# Substitutions in a nanobody against a Paenibacillus HTH LytTR-type domain-containing protein

Target sequence: MIPIVNSQGSIMVVNISDIISISLLKGEIEIRTRTRRGRPLRSLNEYEQYLFPLGFEKASKSEIVNTNQIWRFCEQNQTLYFDKNRKIKGIKVSRRNQRNFKAL

Starting nanobody, numbered sequentially along the chain: QVQLVETGGGLVQPGGSLRLSCTASGFEYRFGLMHWVRQAPGKGLEWLSSITGISGRTSYADSVKGRFTISRDNAKNTLYLQMNSLQPDDTAVYFCARFMFGGGSFLGGYWGQGTQVTVSS

The predicted pose of the binder on its target:
């Protein structure tokens, strides 16, 4: 469980398994689930050492994704999707990281 | 439909070795974190080992570190557990699983049926 602060200043708790991605947006860290967004109470470095063994991976310099949440990687637009109907905003994978997500 | 199927269990003498396999189908195997978990008679579930899909990071419980080795072959959708120096306390049903820990308890995931390992003279 990770506490986050939403845009209204309220603290809520999210399950690590529900996290889709962790992003660096204009110097601020944002945790995103399917239904919630917020900033963590701890530094990103404290979470990374805990999260990478749990299957989180870098998609770019500014994005860490929960690989357990990936539905598909689209090679046409180099984007990770998290649901079949693409209702959840996808994450573009940087050129350096694309080979990690391509099919064999 | 998602399936995980363990094989390779059996009877082995103390000090012996076994290799367990788990074949996966019905989902995008190569991205996901995979686990081995066991349940000894009359006891709760014991997490043993995990391996990440992309980077291949491994982790082990202290009880098996140095004796057990987790590995995976993403091209064959197969997870392995090499078990060496087996002792009677390793007697259990061994499960292959795909789940994500959160808050110290099981979260939803996929589990195999388990394979019995018995270490006895």
């Amino acid at each position: 469980m990770i506490p986050i602060v939403n845009s209204q200043g309220s603290i809520m708790v999210v399950n690590i398994s529900d996290i889709i991605s962790i992003s660096l947006l204009k110097g601020e860290i944002e945790i995103r689930t399917r239904t919630r967004r917020g900033r963590p109470l701890r530094s990103l470095n404290e979470y990374e050492q805990y999260l990478f063994p749990l299957g989180f991976e870098k998609a770019s310099k500014s994005e860490i994704v929960n690989t357990n949440q990936i539905w598909r990687f689209c090679e046409q637009n180099q984007t990770l999707y998290f649901d079949k109907n693409r209702k959840i905003k996808g994450i573009k994978v940087s050129r350096r990281n694309q080979r990690n997500f391509k099919a064999l | 439909q998602v399936q995980l199927v363990e094989t390779g269990g059996g009877l082995v003498q103390p000090g012996g070795s076994l290799r367990l396999s788990c074949t996966a189908s019905g989902f995008e195997y190569r991205f996901g974190l995979m686990h081995w978990v066991r349940q000894a008679p009359g006891k709760g579930l014991e997490w043993l080992s995990s391996i990440t899909g992309i980077s291949g990071r491994t982790s082990y419980a202290d009880s098996v570190k140095g004796r057990f080795t987790i590995s995976r072959d993403n091209a064959k959708n197969t997870l392995y557990l090499q078990m060496n120096s087996l002792q009677p306390d390793d007697t259990a049903v061994y499960f292959c699983a795909r789940f994500m820990f959160g808050g110290g308890s099981f979260l939803g995931g996929y589990w195999g049926q388990g394979t019995q390992v018995t270490v006895s003279s």

All structures and outcomes described here were predicted by computation, and none was measured in an experiment.

## Round 1: F31G and R98G

Predicted affinity decreased following F31G and R98G, with the starting nanobody as the baseline. In CDR1, F31 had rested against target T67, I70 and F101, with a backbone hydrogen bond to T67, while R98 in CDR3 had only grazed target N68. The variant could not be placed reliably and was dropped. Losing the aromatic ring was a plausible cause, although neither substitution was tried alone.

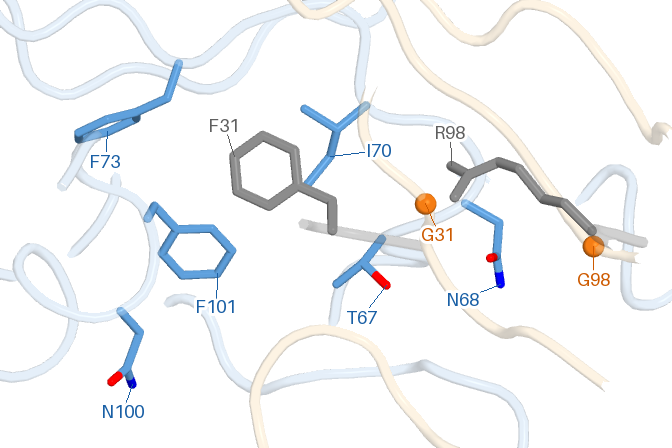
F31G and R98G overlaid on the earlier pose near target T67, N68, I70 and F101, with old side chains gray, new ones orange and target residues blue. These views use one predicted model apiece and draw its polar contacts as dashes; only those that persist from model to model count as bonds in the text.

## Round 2: F31Q and T52N

The thing to know about F31Q with T52N is that the pair weakened the modelled interaction. Glutamine replaced the same ring, and asparagine replaced a CDR2 threonine that had lain against target P53 and G55. No trustworthy pose emerged, but polar amides may have been poor replacements for these packing groups. The baseline stayed.

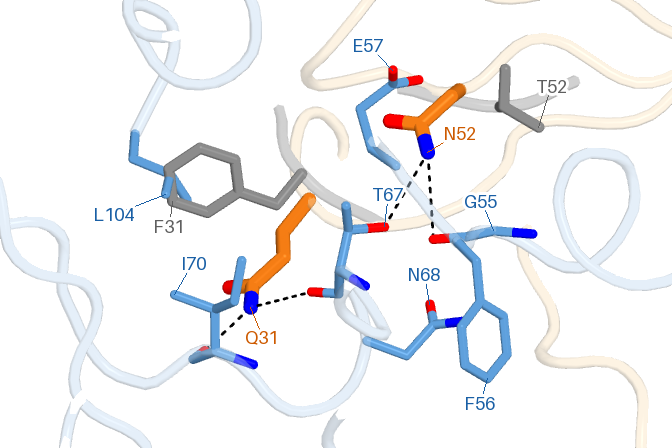
F31Q and T52N with target G55, E57, T67 and I70.

## Round 3: I54N and M100L

When it came to I54N and M100L, predicted binding got worse. Binder I54 in CDR2 had contacted target E57 and N100, and binder M100 in CDR3 had contacted target S17, F56 and N68. The new arrangement was too uncertain to show whether the added polarity or the branched leucine mattered more. Neither was kept.

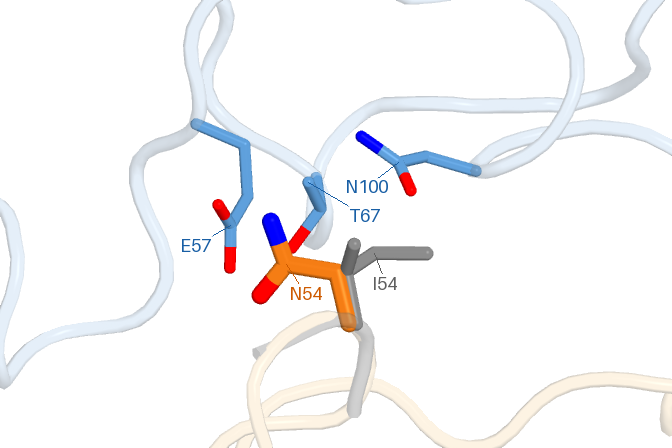
I54N overlaid on the earlier pose beside target E57, T67 and N100.

## Round 4: M100P and F101G

Computed affinity increased following M100P and F101G in CDR3, and this variant became the baseline. Proline gave up methionine's packing and only brushed target S17. Binder F101 had made no stable contact, whereas G101 lightly touched target I16, S17, N66, N68 and Q69. Such faint contacts did not explain the gain. A rigid proline beside a flexible glycine may have given the loop a more suitable shape.

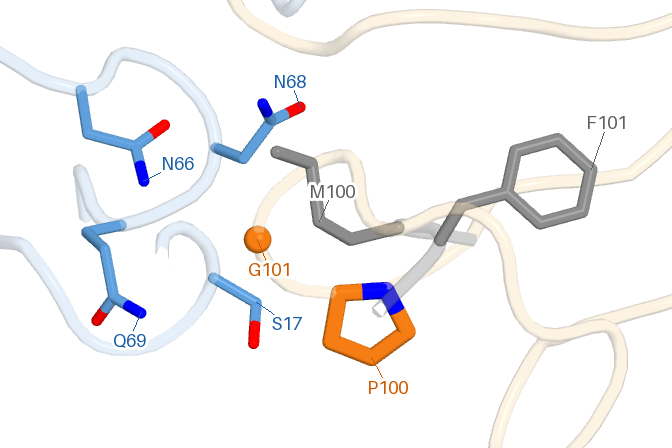
M100P and F101G near target S17, N66, N68 and Q69, with the old binder overlaid on the new pose.

## Round 5: G32M and S105E

Together, G32M and S105E greatly strengthened the predicted interaction, and both entered the baseline. In CDR1, G32 had scarcely reached target N68, but M32 packed against it, plausibly because its long, flexible side chain filled space that glycine left empty. Position 105 in CDR3 had no lasting contact before or after, although an indirect contribution from glutamate could not be excluded.

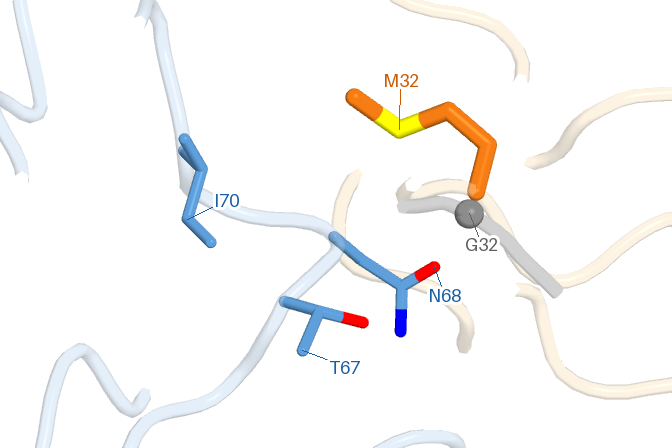
G32M beside target T67, N68 and I70.

## Round 6: G101Y and G103H

With G101Y and G103H, predicted binding stayed about where it was, so the baseline was retained. Binder G101 had skimmed target S17 and N68, whereas tyrosine packed against S17 and hydrogen-bonded to it. Binder position 103 remained out of steady contact. A new hydrogen bond need not bring a net gain, since both partners must give up bonds to water.

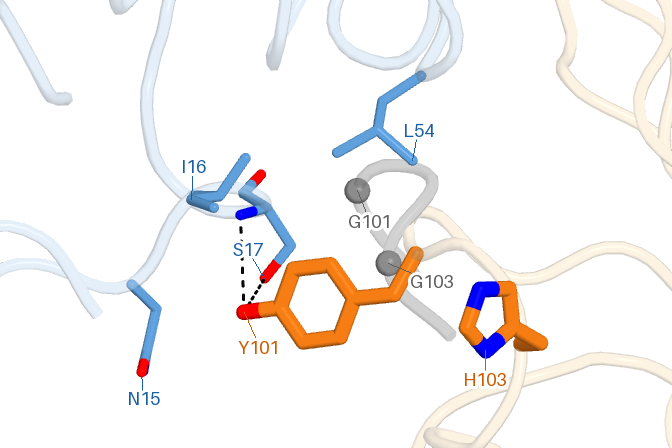
G101Y and G103H near target I16, S17 and L54, with the old binder overlaid on the new pose.

## Round 7: P100Y and G101L

Relative to the baseline, modelled affinity fell after P100Y and G101L, and both were discarded. Where the old CDR3 residues had made only glancing contacts, Y100 packed against target S17 and N68 and hydrogen-bonded to the N68 backbone. Binder L101 met target L54 and bonded through its own backbone to S17. The richer contacts did not account for the decline, which may have reflected a less favorable loop conformation.

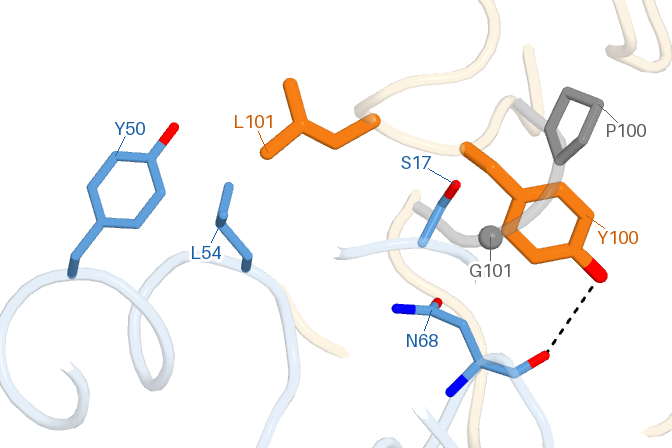
P100Y and G101L near target S17, L54 and N68, with the old binder overlaid on the new pose.

## Round 8: E28K and G101S

The main point about E28K and G101S is that they sharply weakened the predicted interaction. Binder E28 in CDR1 had just reached target W71, and binder G101 had brushed target S17 and N68. Without a dependable pose, the charge reversal and the loss of glycine's flexibility both remained possible causes. The baseline stood.

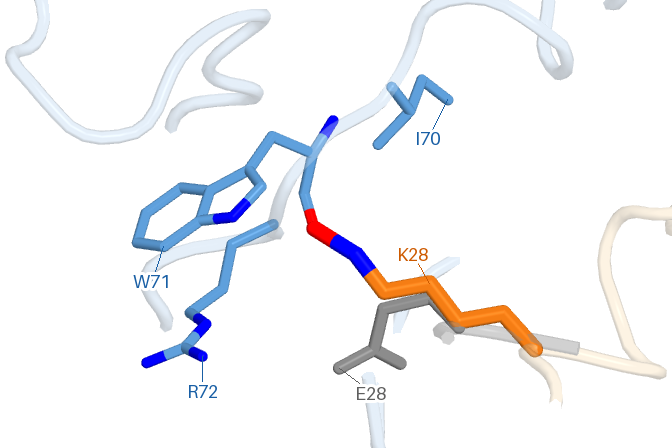
E28K beside target I70, W71 and R72.

## Round 9: M32T and P100Q

As for M32T and P100Q, computed binding got much worse, and neither was carried forward. The shorter T32 lost methionine's contact with target N68, and Q100 lost proline's light touch on target S17. Binder R30 gained packing against target K102, but binder F31 no longer packed against target T67, and binder L33 lost its backbone hydrogen bond to N68. This suggested that M32 had helped to seat its CDR1 neighbors.

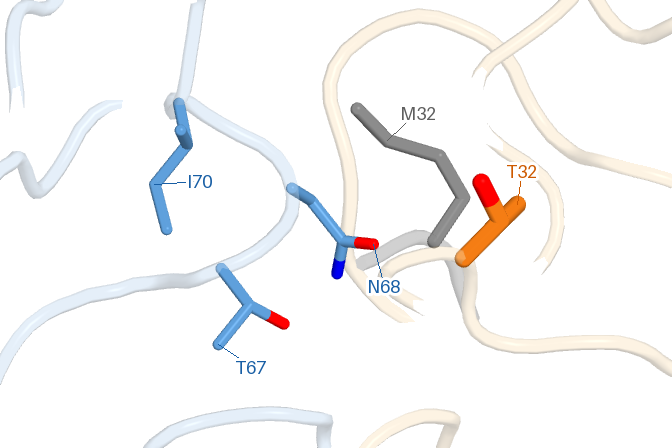
M32T beside target T67, N68 and I70.

## Round 10: T52I and G101N

Expected affinity dropped steeply following T52I and G101N, leaving the baseline unchanged. Isoleucine removed a hydroxyl and added bulk where binder T52 had met target P53 and G55. Asparagine replaced the glycine near target S17 and N68. The complex could not be modelled with confidence, so crowding at either site was only a conjecture.

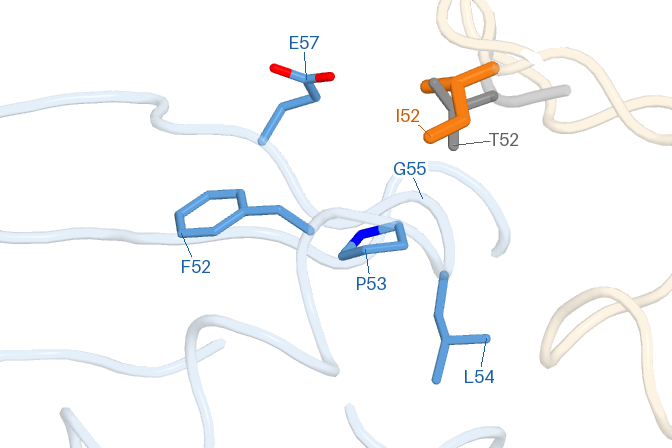
T52I beside target F52, P53, L54 and G55.

## Round 11: M32I and G102L

The pairing of M32I with G102L weakened the computed interaction and was set aside. Like methionine, I32 packed against target N68. In CDR3, G102 had grazed target L54, whereas L102 pressed against target I16, S17 and L54. The contacts offered no clear explanation, though isoleucine's branching or the loss of a glycine could have strained a loop.

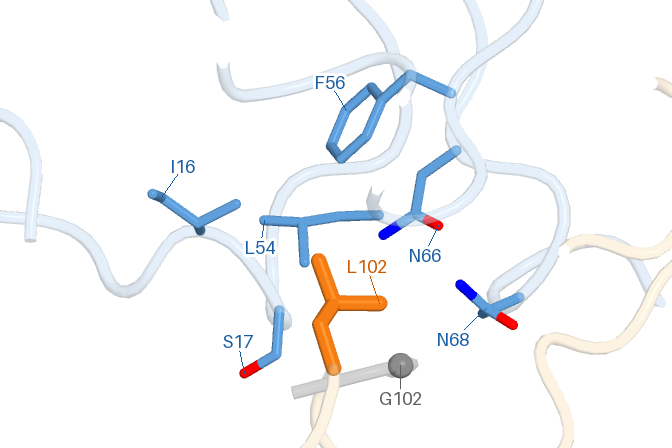
G102L among target I16, S17, L54 and F56.

## Round 12: F31G and R57V

When it came to F31G and R57V, predicted binding got far worse, and the baseline held. Glycine again removed the ring that had lain against target T67, I70 and F101. Valine shortened the CDR2 side chain that had reached target F52, an aromatic partner well suited to arginine's long chain and flat tip. As in the other rounds that replaced binder F31, no reliable pose was found, hinting that this ring served as an anchor.

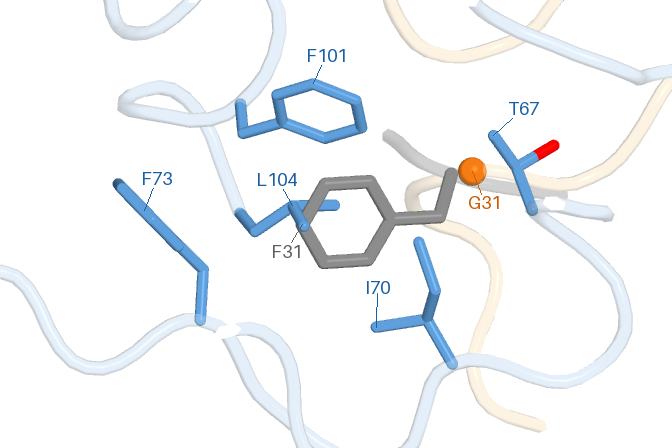
F31G beside target T67, I70, F73 and F101.

## Round 13: M32G and P100F

Modelled affinity decreased greatly following M32G and P100F, so both were rejected. Back as glycine, binder position 32 hardly reached target N68. Binder F100 spread across target I16, S17, L54, F56 and N68, where proline had only brushed S17. Either this broad contact failed to compensate for losing methionine, or replacing proline carried its own cost.

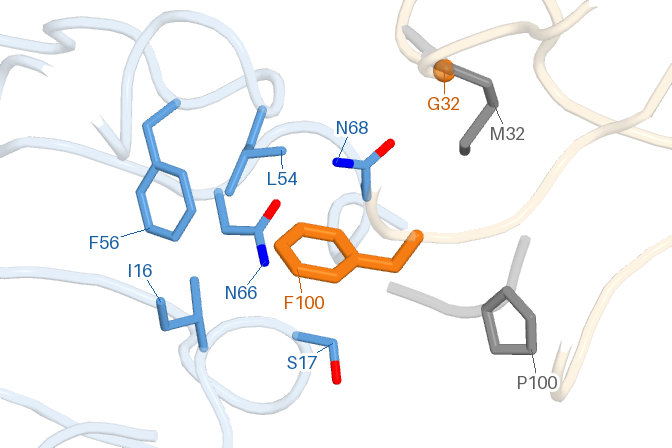
M32G and P100F near target S17, L54, F56 and N68, with the old binder overlaid on the new pose.

## Round 14: G103P and G108N

The thing to know about G103P and G108N is that they strengthened the predicted interaction, giving a new baseline. Neither CDR3 position held a steady contact with the target before or after, so contacts did not explain the gain. Replacing glycines restricts a backbone, which may have lowered the cost of ordering the loop on binding.

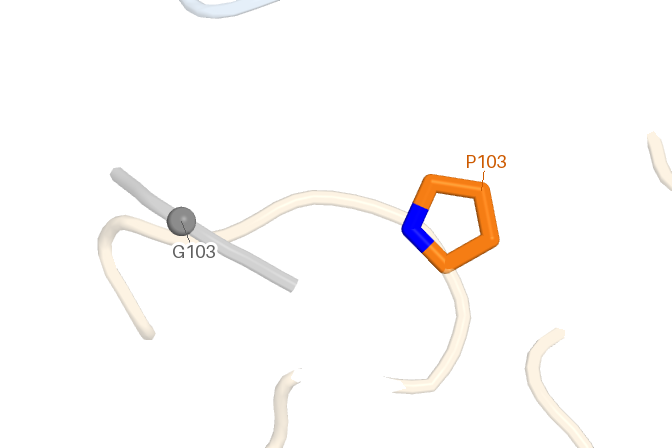
G103P with the old binder overlaid on the new pose and no target residue near enough to draw.

## Round 15: L33Y and I54E

With L33Y and I54E, computed binding got much worse, and neither was adopted. Binder L33 had packed against target L54 and made a backbone hydrogen bond to N68, while binder I54 had rested against target E57, N100 and F101. The variant's placement was uncertain. Tyrosine may have been too large for the leucine site, and glutamate may have been repelled by target E57.

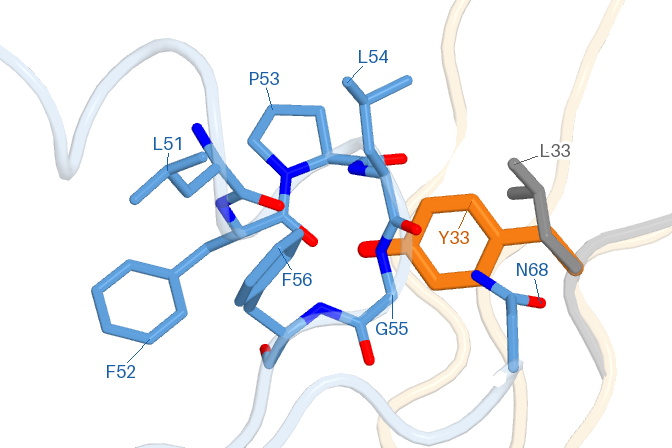
L33Y overlaid on the earlier pose near target P53, L54, G55 and N68.

## Round 16: T52A and I54Y

Predicted affinity fell far below the baseline following T52A and I54Y, and the pair was dropped. No convincing pose was obtained. Alanine offered less surface than threonine to target P53 and G55, and tyrosine may not have fitted where isoleucine had met target E57, N100 and F101.

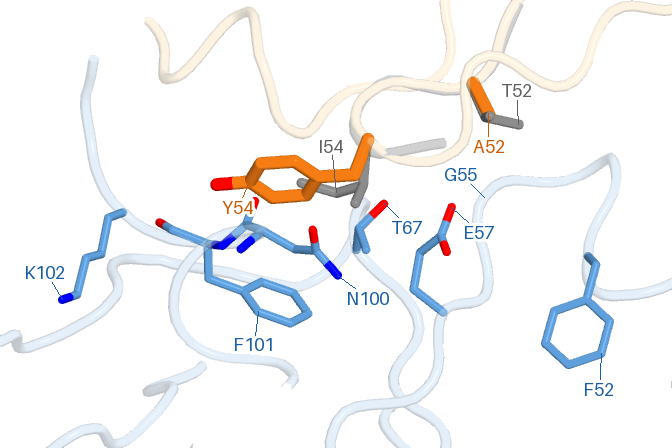
T52A and I54Y overlaid on the earlier pose near target G55, E57, N100 and F101.

## The final design

The best design came from round 14 and carried G32M, M100P, F101G, G103P, S105E and G108N. It was predicted to bind far better than the starting nanobody, with a confidently modelled interface.

Final sequence: QVQLVETGGGLVQPGGSLRLSCTASGFEYRFMLMHWVRQAPGKGLEWLSSITGISGRTSYADSVKGRFTISRDNAKNTLYLQMNSLQPDDTAVYFCARFPGGPGEFLNGYWGQGTQVTVSS

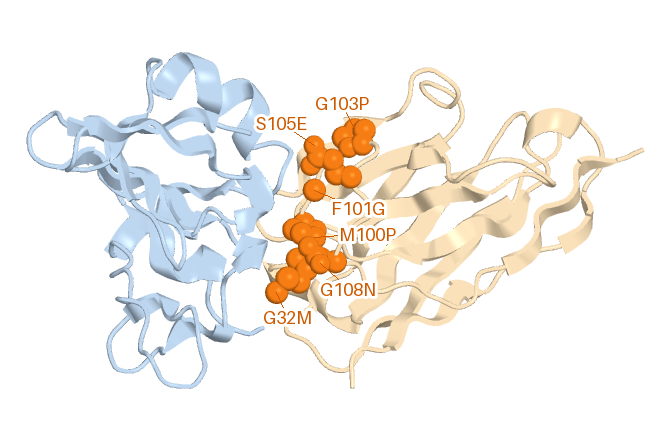
The whole final complex, with the target pale blue, the binder pale orange and the substituted side chains as orange spheres.

## What this target wants from a binder

The predictions favored an interface carried by CDR1 and CDR2. In CDR1, that meant an aromatic F31 against target T67, I70 and F101, a long, unbranched M32 against target N68, and an aliphatic L33 against target L54. Hydrogen bonds joined this loop's backbone to target T67 and N68, and binder R30 to the backbone of target F101 and K102.

In CDR2, they favored a small, hydroxyl-bearing T52 at target P53 and G55, and a compact, hydrophobic I54 at target E57, N100 and F101. Binder S55 hydrogen-bonded to target E57, and binder R57 lay against target F52. In CDR3, loop shape appeared to matter more than contact area, with P100 against target S17, followed by two glycines and another proline.

Because substitutions came in pairs, these preferences remained inferences. The predictions argued against removing the binder's F31 ring, shortening M32, enlarging L33, or changing the size or polarity of T52 and I54. They also gave no reward for bulky side chains at binder positions 100 to 102, even when those added contacts.